# Shaping a minibinder against a Pseudomonas oxidoreductase

The target was an oxidoreductase molybdopterin-binding domain-containing protein from Pseudomonas.

Target sequence: MSLQRHFWAMMAIVMLPALALAGGDAYPVDRPALILHLSDDQTVQLTLQDLAKLPKRSLTVQDSPNSAPIVWTGVDAEALFNSLNVQLPPFKRLRLEALNLYSALLPRSDIEKFHPIIAYSRDGQSVPVHESGPLFWIYPFDDYPELRTQIYYSRAVWQLSDIYFE

Starting minibinder: MSEFERRARAVLAEFRRRIAANTLSSFREHQTLLGLFQAAARGISPRERLEELAALQGETPEELLRSLREDDPELAQIADRFERFLDEER

Computed backbone of the complex, before any changes:
């Protein structure tokens, strides 16, 4: 058996177990990335490919005066909800949940007033899970000075995975 | 409501009052630790959840908590409180 065959077998073994352990790999574009919970019995699952088919919106956000701005690209949350082929339930708020089980409540009015996006790209690159991706619920912080508070930072959910209509 | 859930909610309320972080990126690491307490407040095992999160990062639970402690005194306090929760879960 040549050393080349042993080398390739070792590489294949490493790749097979490693989606969660390799951390740095791009999130598979055809894996469910976002789950919308319309009711206890009704969900809509969306992949990164599904989100990328919708009209793109970008937000430039400078985190602090001394930081470089970051360009976040994704889908407007209201546009996503309006694109669904199912009737949304009545709701007063959303509960956002992350892969790390962090959750936040936000009122429906945030969507109508501030037009947050569900970002899948940071400066033109996908966001791996170990960098708190694949999705980020982000507000247009540079456009609305009142958003630069702990309240809205806590509503900007990193690693977004689930949305509950409540 | 269980005693464990009540303690987790008290910690969440305390940290909501005390968190001084005021930038978008500074809240990212806070969300990780607050998420563990929120899971505990819902009766989800904090140890199992920490193990799942560490695995997502390619780390051990101990490595994940250490890295949080090293970057920020506020995160270190939250992490220390969480380790006490792990010890008290039994």
């Amino acid at each position: 058996m040549s050393l080349q065959r042993h080398f390739w077998a070792m590489m294949a073994i490493v790749m097979l177990p490693a989606l969660a352990l390799a951390g740095g790999d791009a999130y598979p574009v055809d894996r469910p990335a976002l789950i919308l919970h319309l009711s206890d019995d009704q969900t809509v699952q969306l992949t990164l490919q599904d989100l990328a088919k919708l009209p793109k919106r970008s937000l430039t956000v400078q985190d602090s005066p001394n930081s470089a701005p970051i360009v976040w690209t994704g889908v407007d949350a209201e546009a996503l909800f309006n694109s669904l082929n199912v009737q949304l339930p009545p709701f007063k708020r959303l509960r956002l949940e992350a892969l790390n089980l962090y959750s936040a409540l936000l009122p429906r009015s945030d969507i109508e007033k501030f037009h947050p996006i569900i970002a899948y790209s940071r400066d033109g690159q996908s966001v791996p899970v170990h960098e708190s991706g694949p999705l980020f619920w982000i507000y247009p912080f540079d456009d609305y000075p009142e958003l630069r508070t702990q309240i809205y930072y806590s509503r900007a959910v990193w690693q977004l995975s689930d949305i509950y209509f409540e | 409501m269980s005693e464990f859930e009540r303690r987790a909610r008290a910690v969440l309320a305390e940290f909501r009052r005390r968190i001084a972080a005021n930038t978008l990126s500074s809240f990212r690491e806070h969300q990780t630790l607050l998420g563990l307490f929120q899971a505990a407040a819902r009766g989800i095992s904090p140890r199992e959840r920490l193990e799942e999160l560490a695995a997502l990062q390619g780390e051990t639970p101990e490595e994940l908590l250490r890295s949080l402690r090293e970057d920020d005194p506020e995160l270190a306090q939250i992490a220390d409180r969480f380790e006490r929760f792990l010890d008290e879960e039994r």

Every structure and outcome here was predicted by computer, not measured in an assay.

## Helix 3 and the target's Leu99 to Leu101

When binder arginine 49 was changed to alanine, predicted affinity rose. Arg49 had hydrogen-bonded to the backbone of target Leu99 and rested against Asn100 and Leu101, whereas alanine only grazed Leu101. However, binder Leu53 now reached target Leu101, and binder Arg42 no longer sat near the like-charged target Arg95. Removing the long side chain may have let the surfaces settle together. This became the current lead.

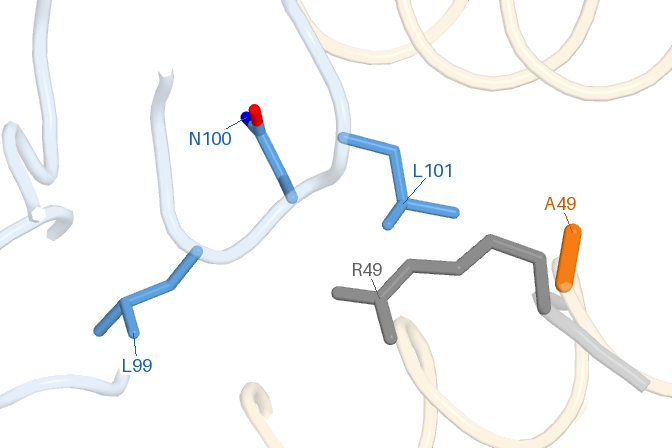
Arginine 49 to alanine beside target Leu99, Asn100 and Leu101, with the old side chain gray, the new one orange and target residues blue. These views use one predicted model apiece and draw its polar contacts as dashes; the text follows the consensus of the predictions, so the two can differ.

Owing to the next mutation, leucine 53 to valine, the modelled complex strengthened. Valine kept leucine's contacts with target Asn100 and Leu101, and binder Gln31 gained a hydrogen bond to the backbone of target Tyr153. A compact hydrophobic group seemed to fit this spot better, and Val53 joined Ala49 in the current lead.

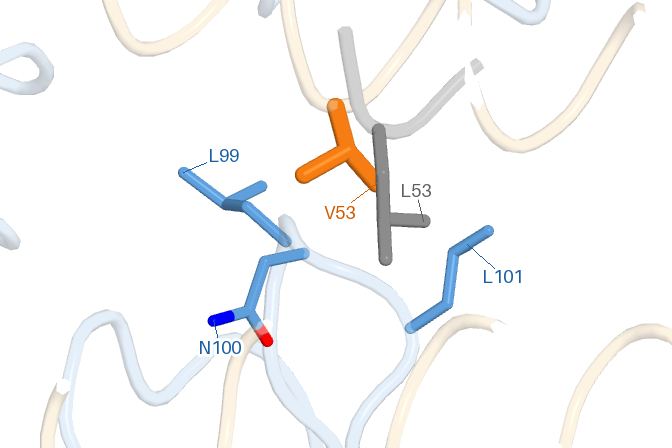
Leucine 53 to valine, with target Leu99, Asn100 and Leu101.

## Helix 1 and the loop after it

Carrying alanine 10 to glutamate, the binder was predicted to attach about as firmly as before. Neither residue at this helix 1 position made steady contact with the target, so the added charge had no obvious partner. The mutation was not kept.

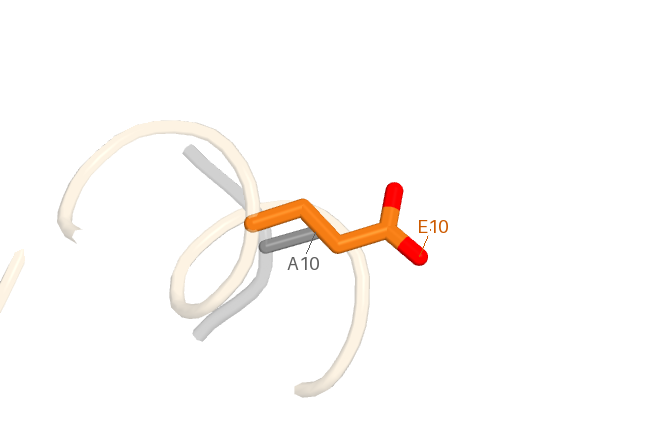
Alanine 10 to glutamate, with no target residue near enough to draw.

When serine 25 in the binder's loop became glycine, predicted affinity held. Serine's side-chain hydrogen bond to target Asp63 disappeared, but glycine bonded to that residue backbone to backbone, as did binder Leu24. These rearranged bonds may have made up for the missing hydroxyl. The current lead kept Ser25.

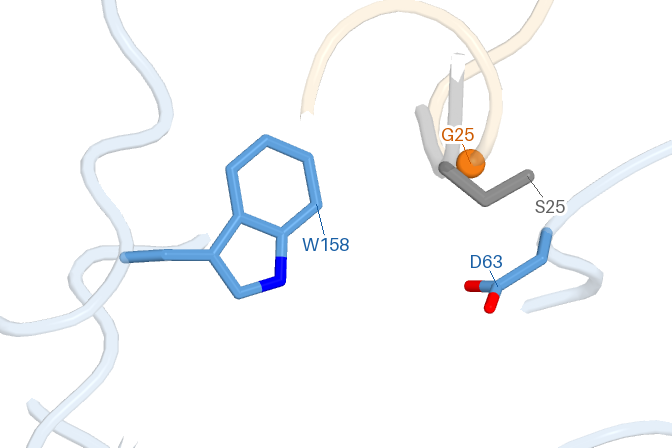
Serine 25 to glycine, with target Asp63 and Trp158.

## Around the target's Asn100 and Tyr102

With valine 53 changed to tyrosine, the modelled complex weakened. Tyrosine still touched target Asn100 and formed a hydrogen bond to Gln159, but it gave up Leu101, while binder Leu56 lost target Asn100 and Val129. The large ring probably disrupted packing that was worth more than the new bond. Val53 stayed.

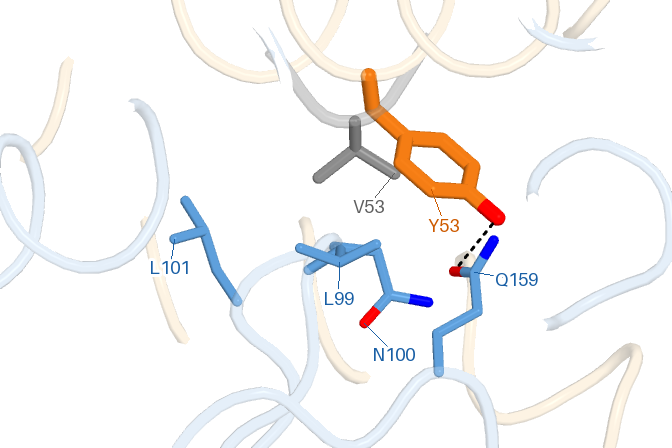
Valine 53 to tyrosine, with target Leu99, Asn100, Leu101 and Gln159.

Carrying both isoleucine 19 to tyrosine and valine 53 to methionine, the binder was expected to attach less firmly. On helix 1, Ile19 had lain against target Gln150, which tyrosine only brushed. Methionine retained target Asn100 and Leu101, but binder Gln31 lost its bonds to the backbones of target Tyr153 and Ala156. The result fitted a preference for a small residue at position 53, though either mutation could have been responsible. Both were dropped.

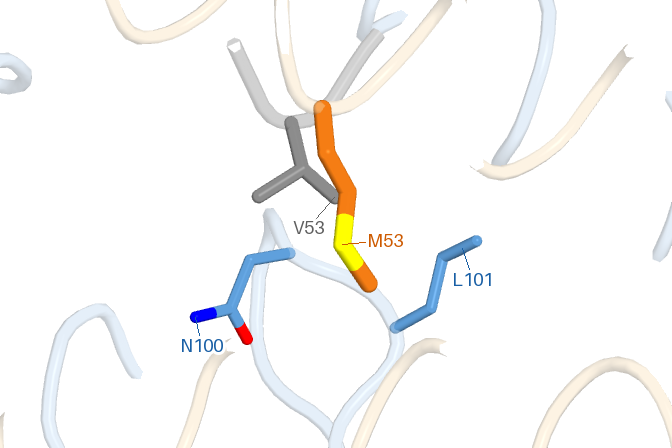
Valine 53 to methionine, with target Asn100 and Leu101.

When threonine 23 to valine and glutamine 31 to methionine went in together, predicted affinity fell sharply. From helix 2, Gln31 had hydrogen-bonded to the target backbone at Tyr153, Ala156 and Trp158. Methionine lay against target Tyr102 and Trp158 but had no amide to make those bonds. In the loop, Val23 pressed against target Asp63 and Ser64, and the binder shifted. Losing the amide was a plausible cause, although this round did not isolate it. Neither mutation was kept.

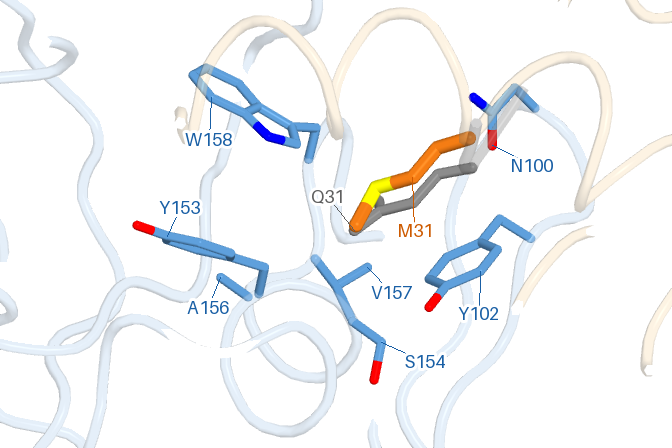
Glutamine 31 to methionine, with target residues including Tyr102, Tyr153, Ala156 and Trp158.

## Helices 2 and 3

After glutamate 48 was changed to valine, the modelled complex stayed about as strong. Neither side chain at this helix 3 position steadily touched the target, which probably explained why removing the charge mattered so little. The current lead was unchanged.

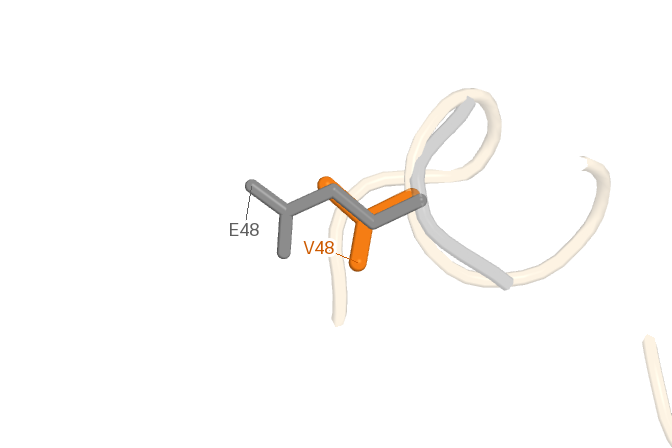
Glutamate 48 to valine, with no target residue close enough to show.

Carrying glutamine 38 to arginine and alanine 49 to isoleucine, the binder was predicted to attach far less firmly. Gln38 had sat against target Tyr102 and Ser103 and bonded to the Ser103 backbone, while Ala49 had skimmed Leu101. The variant could not be placed reliably on the target, so its contacts were unknown. Repulsion from target Arg95 or renewed bulk at position 49 might have contributed. The pair was discarded.

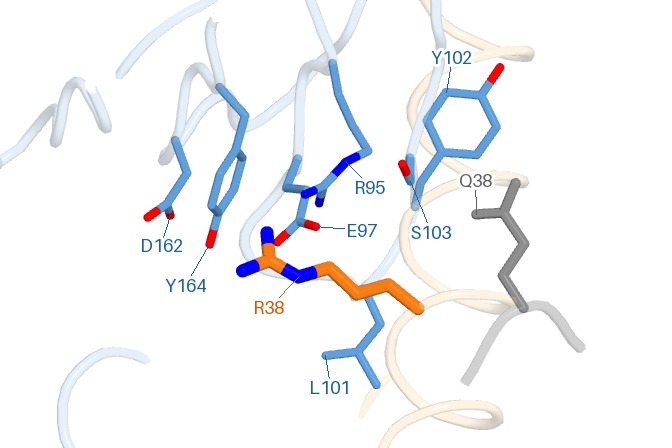
Glutamine 38 to arginine, overlaid on the earlier design's pose, with target residues including Arg95, Glu97, Tyr102 and Ser103.

## The loop facing the target's Tyr153

When leucine 24 became glutamine and phenylalanine 27 became leucine, predicted affinity fell. Leu24 had nestled among target Phe136, Ile138, Phe141 and Tyr153, with its backbone bonded to Asp63. Glutamine left that hydrophobic patch and merely grazed Gln150. Leu27 kept phenylalanine's contact with target Tyr153 but lost Ser154. A polar amide probably suited the oily patch poorly, though the two effects were not separated. The current lead stood.

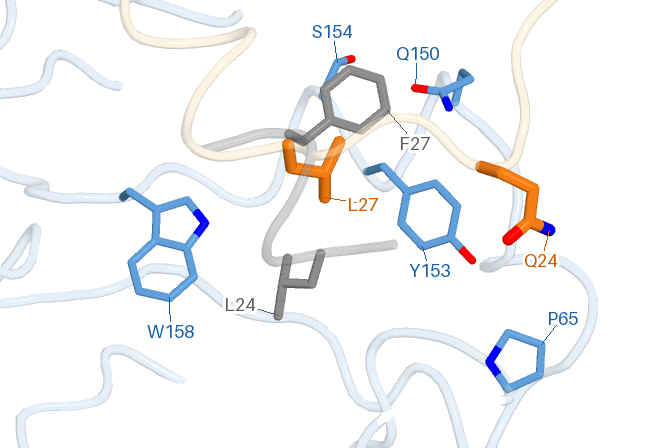
Leucine 24 to glutamine and phenylalanine 27 to leucine, with the old binder overlaid on the new pose near target Gln150, Tyr153 and Ser154.

With phenylalanine 27 changed to arginine alone, the modelled complex remained about as stable. Arginine also kept target Tyr153 and lost Ser154, suggesting that an aromatic ring was not essential here. Binder Gln31 lost its bond to target Tyr153 at no apparent cost. Phe27 was retained.

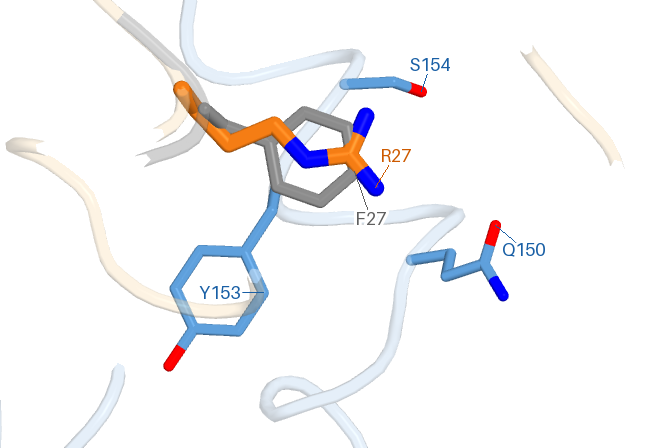
Phenylalanine 27 to arginine, with target Gln150, Tyr153 and Ser154.

## Side chains on helices 3 and 1

Carrying glutamate 52 to aspartate, the binder was expected to attach with similar firmness. Glu52 had only skimmed target Met15, Leu99 and Leu101, and the shorter aspartate made no steady contact. Those glancing touches apparently contributed little, and the mutation was left out.

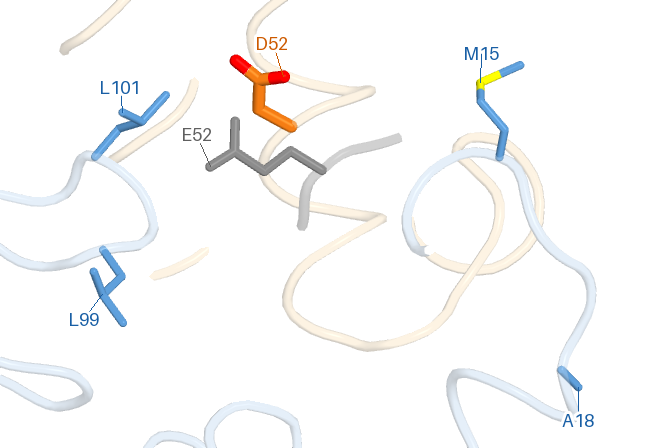
Glutamate 52 to aspartate, with target Met15, Ala18, Leu99 and Leu101.

When isoleucine 19 became tryptophan, predicted affinity held. The bulky ring touched target Gln150 more lightly than isoleucine had, and binder Asn22 lost its backbone bond to target Tyr153. Neither contact seemed decisive in this arrangement. The current lead kept Ile19.

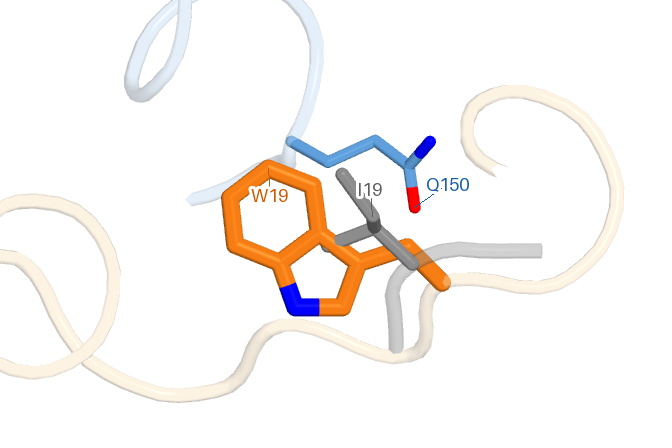
Isoleucine 19 to tryptophan, beside target Gln150.

## The loop and its flanking helices

Owing to serine 25 to histidine and glycine 35 to methionine, the modelled complex weakened greatly. The binder adopted a different orientation, with His25 against target Tyr153 and the Ser25 bonds to Asp63 gone. On helix 2, Met35 pressed into target Asn100, Leu101 and Tyr102, which glycine had only brushed. There may have been too little room for that side chain, but its effect could not be separated from histidine's. Both mutations were dropped.

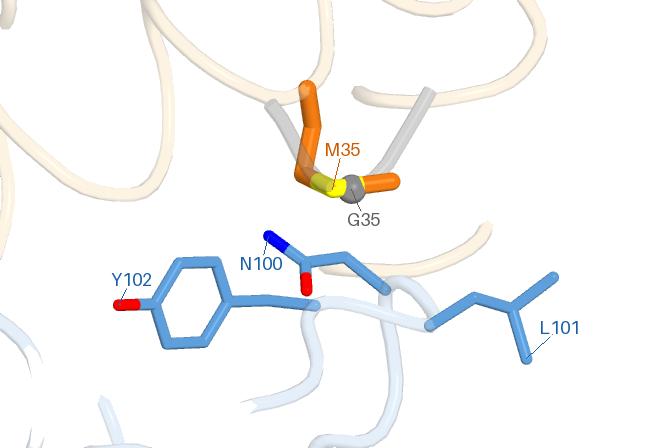
Glycine 35 to methionine, with target Asn100, Leu101 and Tyr102.

Carrying arginine 16 to glutamine and serine 25 to valine, the binder was predicted to attach more firmly. Both positions lost hydrogen bonds, Arg16's to target Gln150 and Ser25's to target Asp63. Gln16 made no steady contact, and Val25 only grazed Gln150.

The binder shifted, however. Its Leu24 left target Asp63 and Phe136, its Ile19 reached target Ile151, and its Asn22 and Ser26 formed hydrogen bonds with target Gln150. The gain seemed to come from this reseating, and neither mutation could take sole credit. The pair entered the current lead.

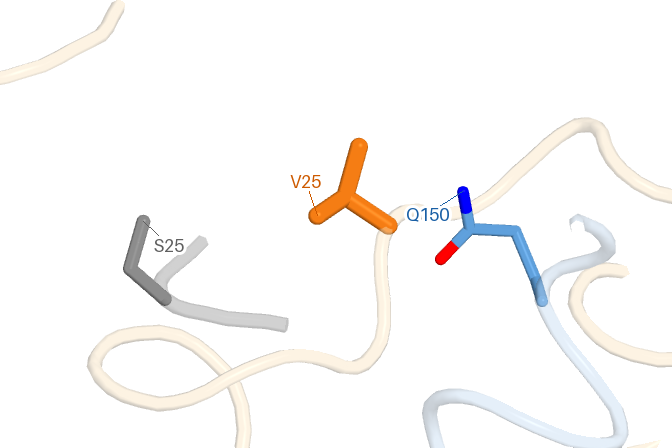
Serine 25 to valine, with the old binder overlaid on the new pose beside target Gln150.

When leucine 24 was then changed to arginine, predicted affinity fell steeply. Leucine had by now only brushed target Gln150, and arginine touched Tyr153 just as lightly, so direct contacts did not explain the drop. The binder moved and lost its new contacts through Ile19, Asn22 and Ser26, suggesting that a long, charged side chain unsettled the loop. Leu24 stayed.

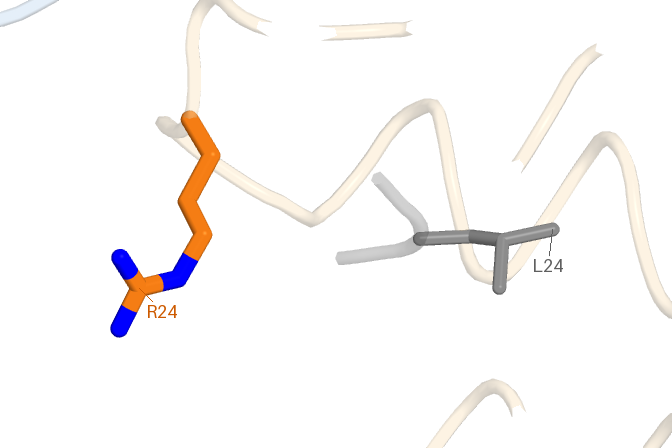
Leucine 24 to arginine, with the old binder overlaid on the new pose and no target residue near enough to draw.

Owing to threonine 32 to proline, the modelled complex weakened greatly. Proline sat more closely against target Asn100 than threonine had, but the binder shifted. Its loop returned to target Asp63, and the recent contacts with Gln150 and Ile151 vanished. Proline lacks the backbone hydrogen that helices use for bonding, so it may have distorted helix 2. It was not kept.

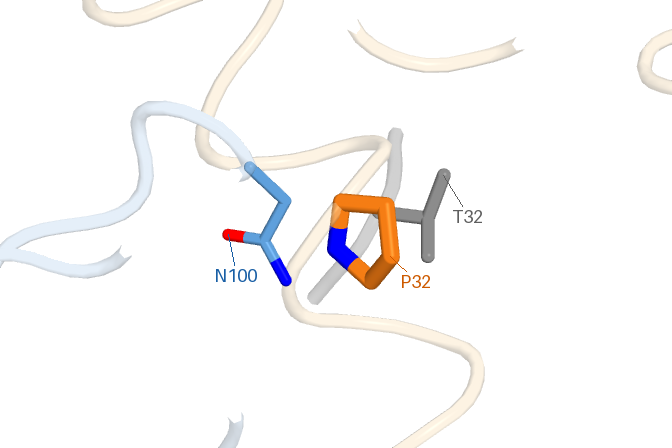
Threonine 32 to proline, with the old binder overlaid on the new pose beside target Asn100.

## Helix 3 near the target's Val129

Carrying leucine 56 to isoleucine, the binder was expected to attach about as firmly. Isoleucine kept target Leu99 but lost Asn100 and Val129. Binder Gln57 gained hydrogen bonds to target Gln159 and the His130 backbone, perhaps offsetting the lost packing. The current lead retained Leu56.

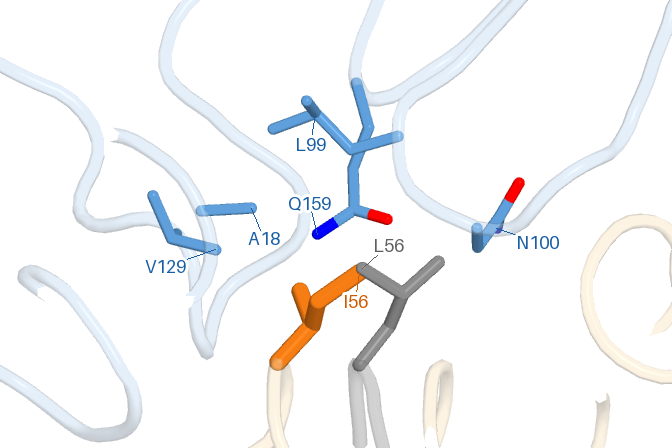
Leucine 56 to isoleucine, with target residues including Leu99, Asn100, Val129 and Gln159.

## The whole interface

The best design combined arginine 49 to alanine, leucine 53 to valine, arginine 16 to glutamine and serine 25 to valine. Its predicted binding was far better than the starting design's, and its interface was modelled with confidence.

Final sequence: MSEFERRARAVLAEFQRRIAANTLVSFREHQTLLGLFQAAARGISPREALEEVAALQGETPEELLRSLREDDPELAQIADRFERFLDEER

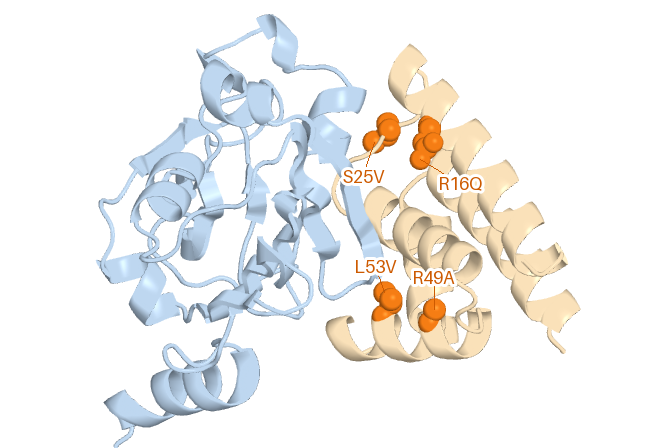
The final complex, with the target pale blue, the binder pale orange and the side chains that differ from the start as orange spheres.

On helix 2, the predictions favored designs with amide side chains that could bond to the target's backbone: Gln31 to Tyr153, Ala156 and Trp158, and Gln38 to Ser103. Both glutamines joined binder Leu34 against target Tyr102. Near target Leu99 to Leu101, they favored small hydrophobic residues, with alanine at binder position 49 and valine at 53, supported by packing from Ala39 and Leu56.

Across the interface, the favored arrangement came with Gln16 and Val25 together. It set binder Ile19 against target Ile151, let the polar Asn22 and Ser26 bond to target Gln150, and placed Phe27 among target Phe136, Tyr153 and Trp158.

The predictions argued against tyrosine at binder position 53, arginine at 24 and proline at 32. Paired mutations also suggested caution about replacing Gln31 or Gln38, or adding bulk at Gly35. Changes at positions 10, 48 and 52, which made little or no contact, offered no predicted gain.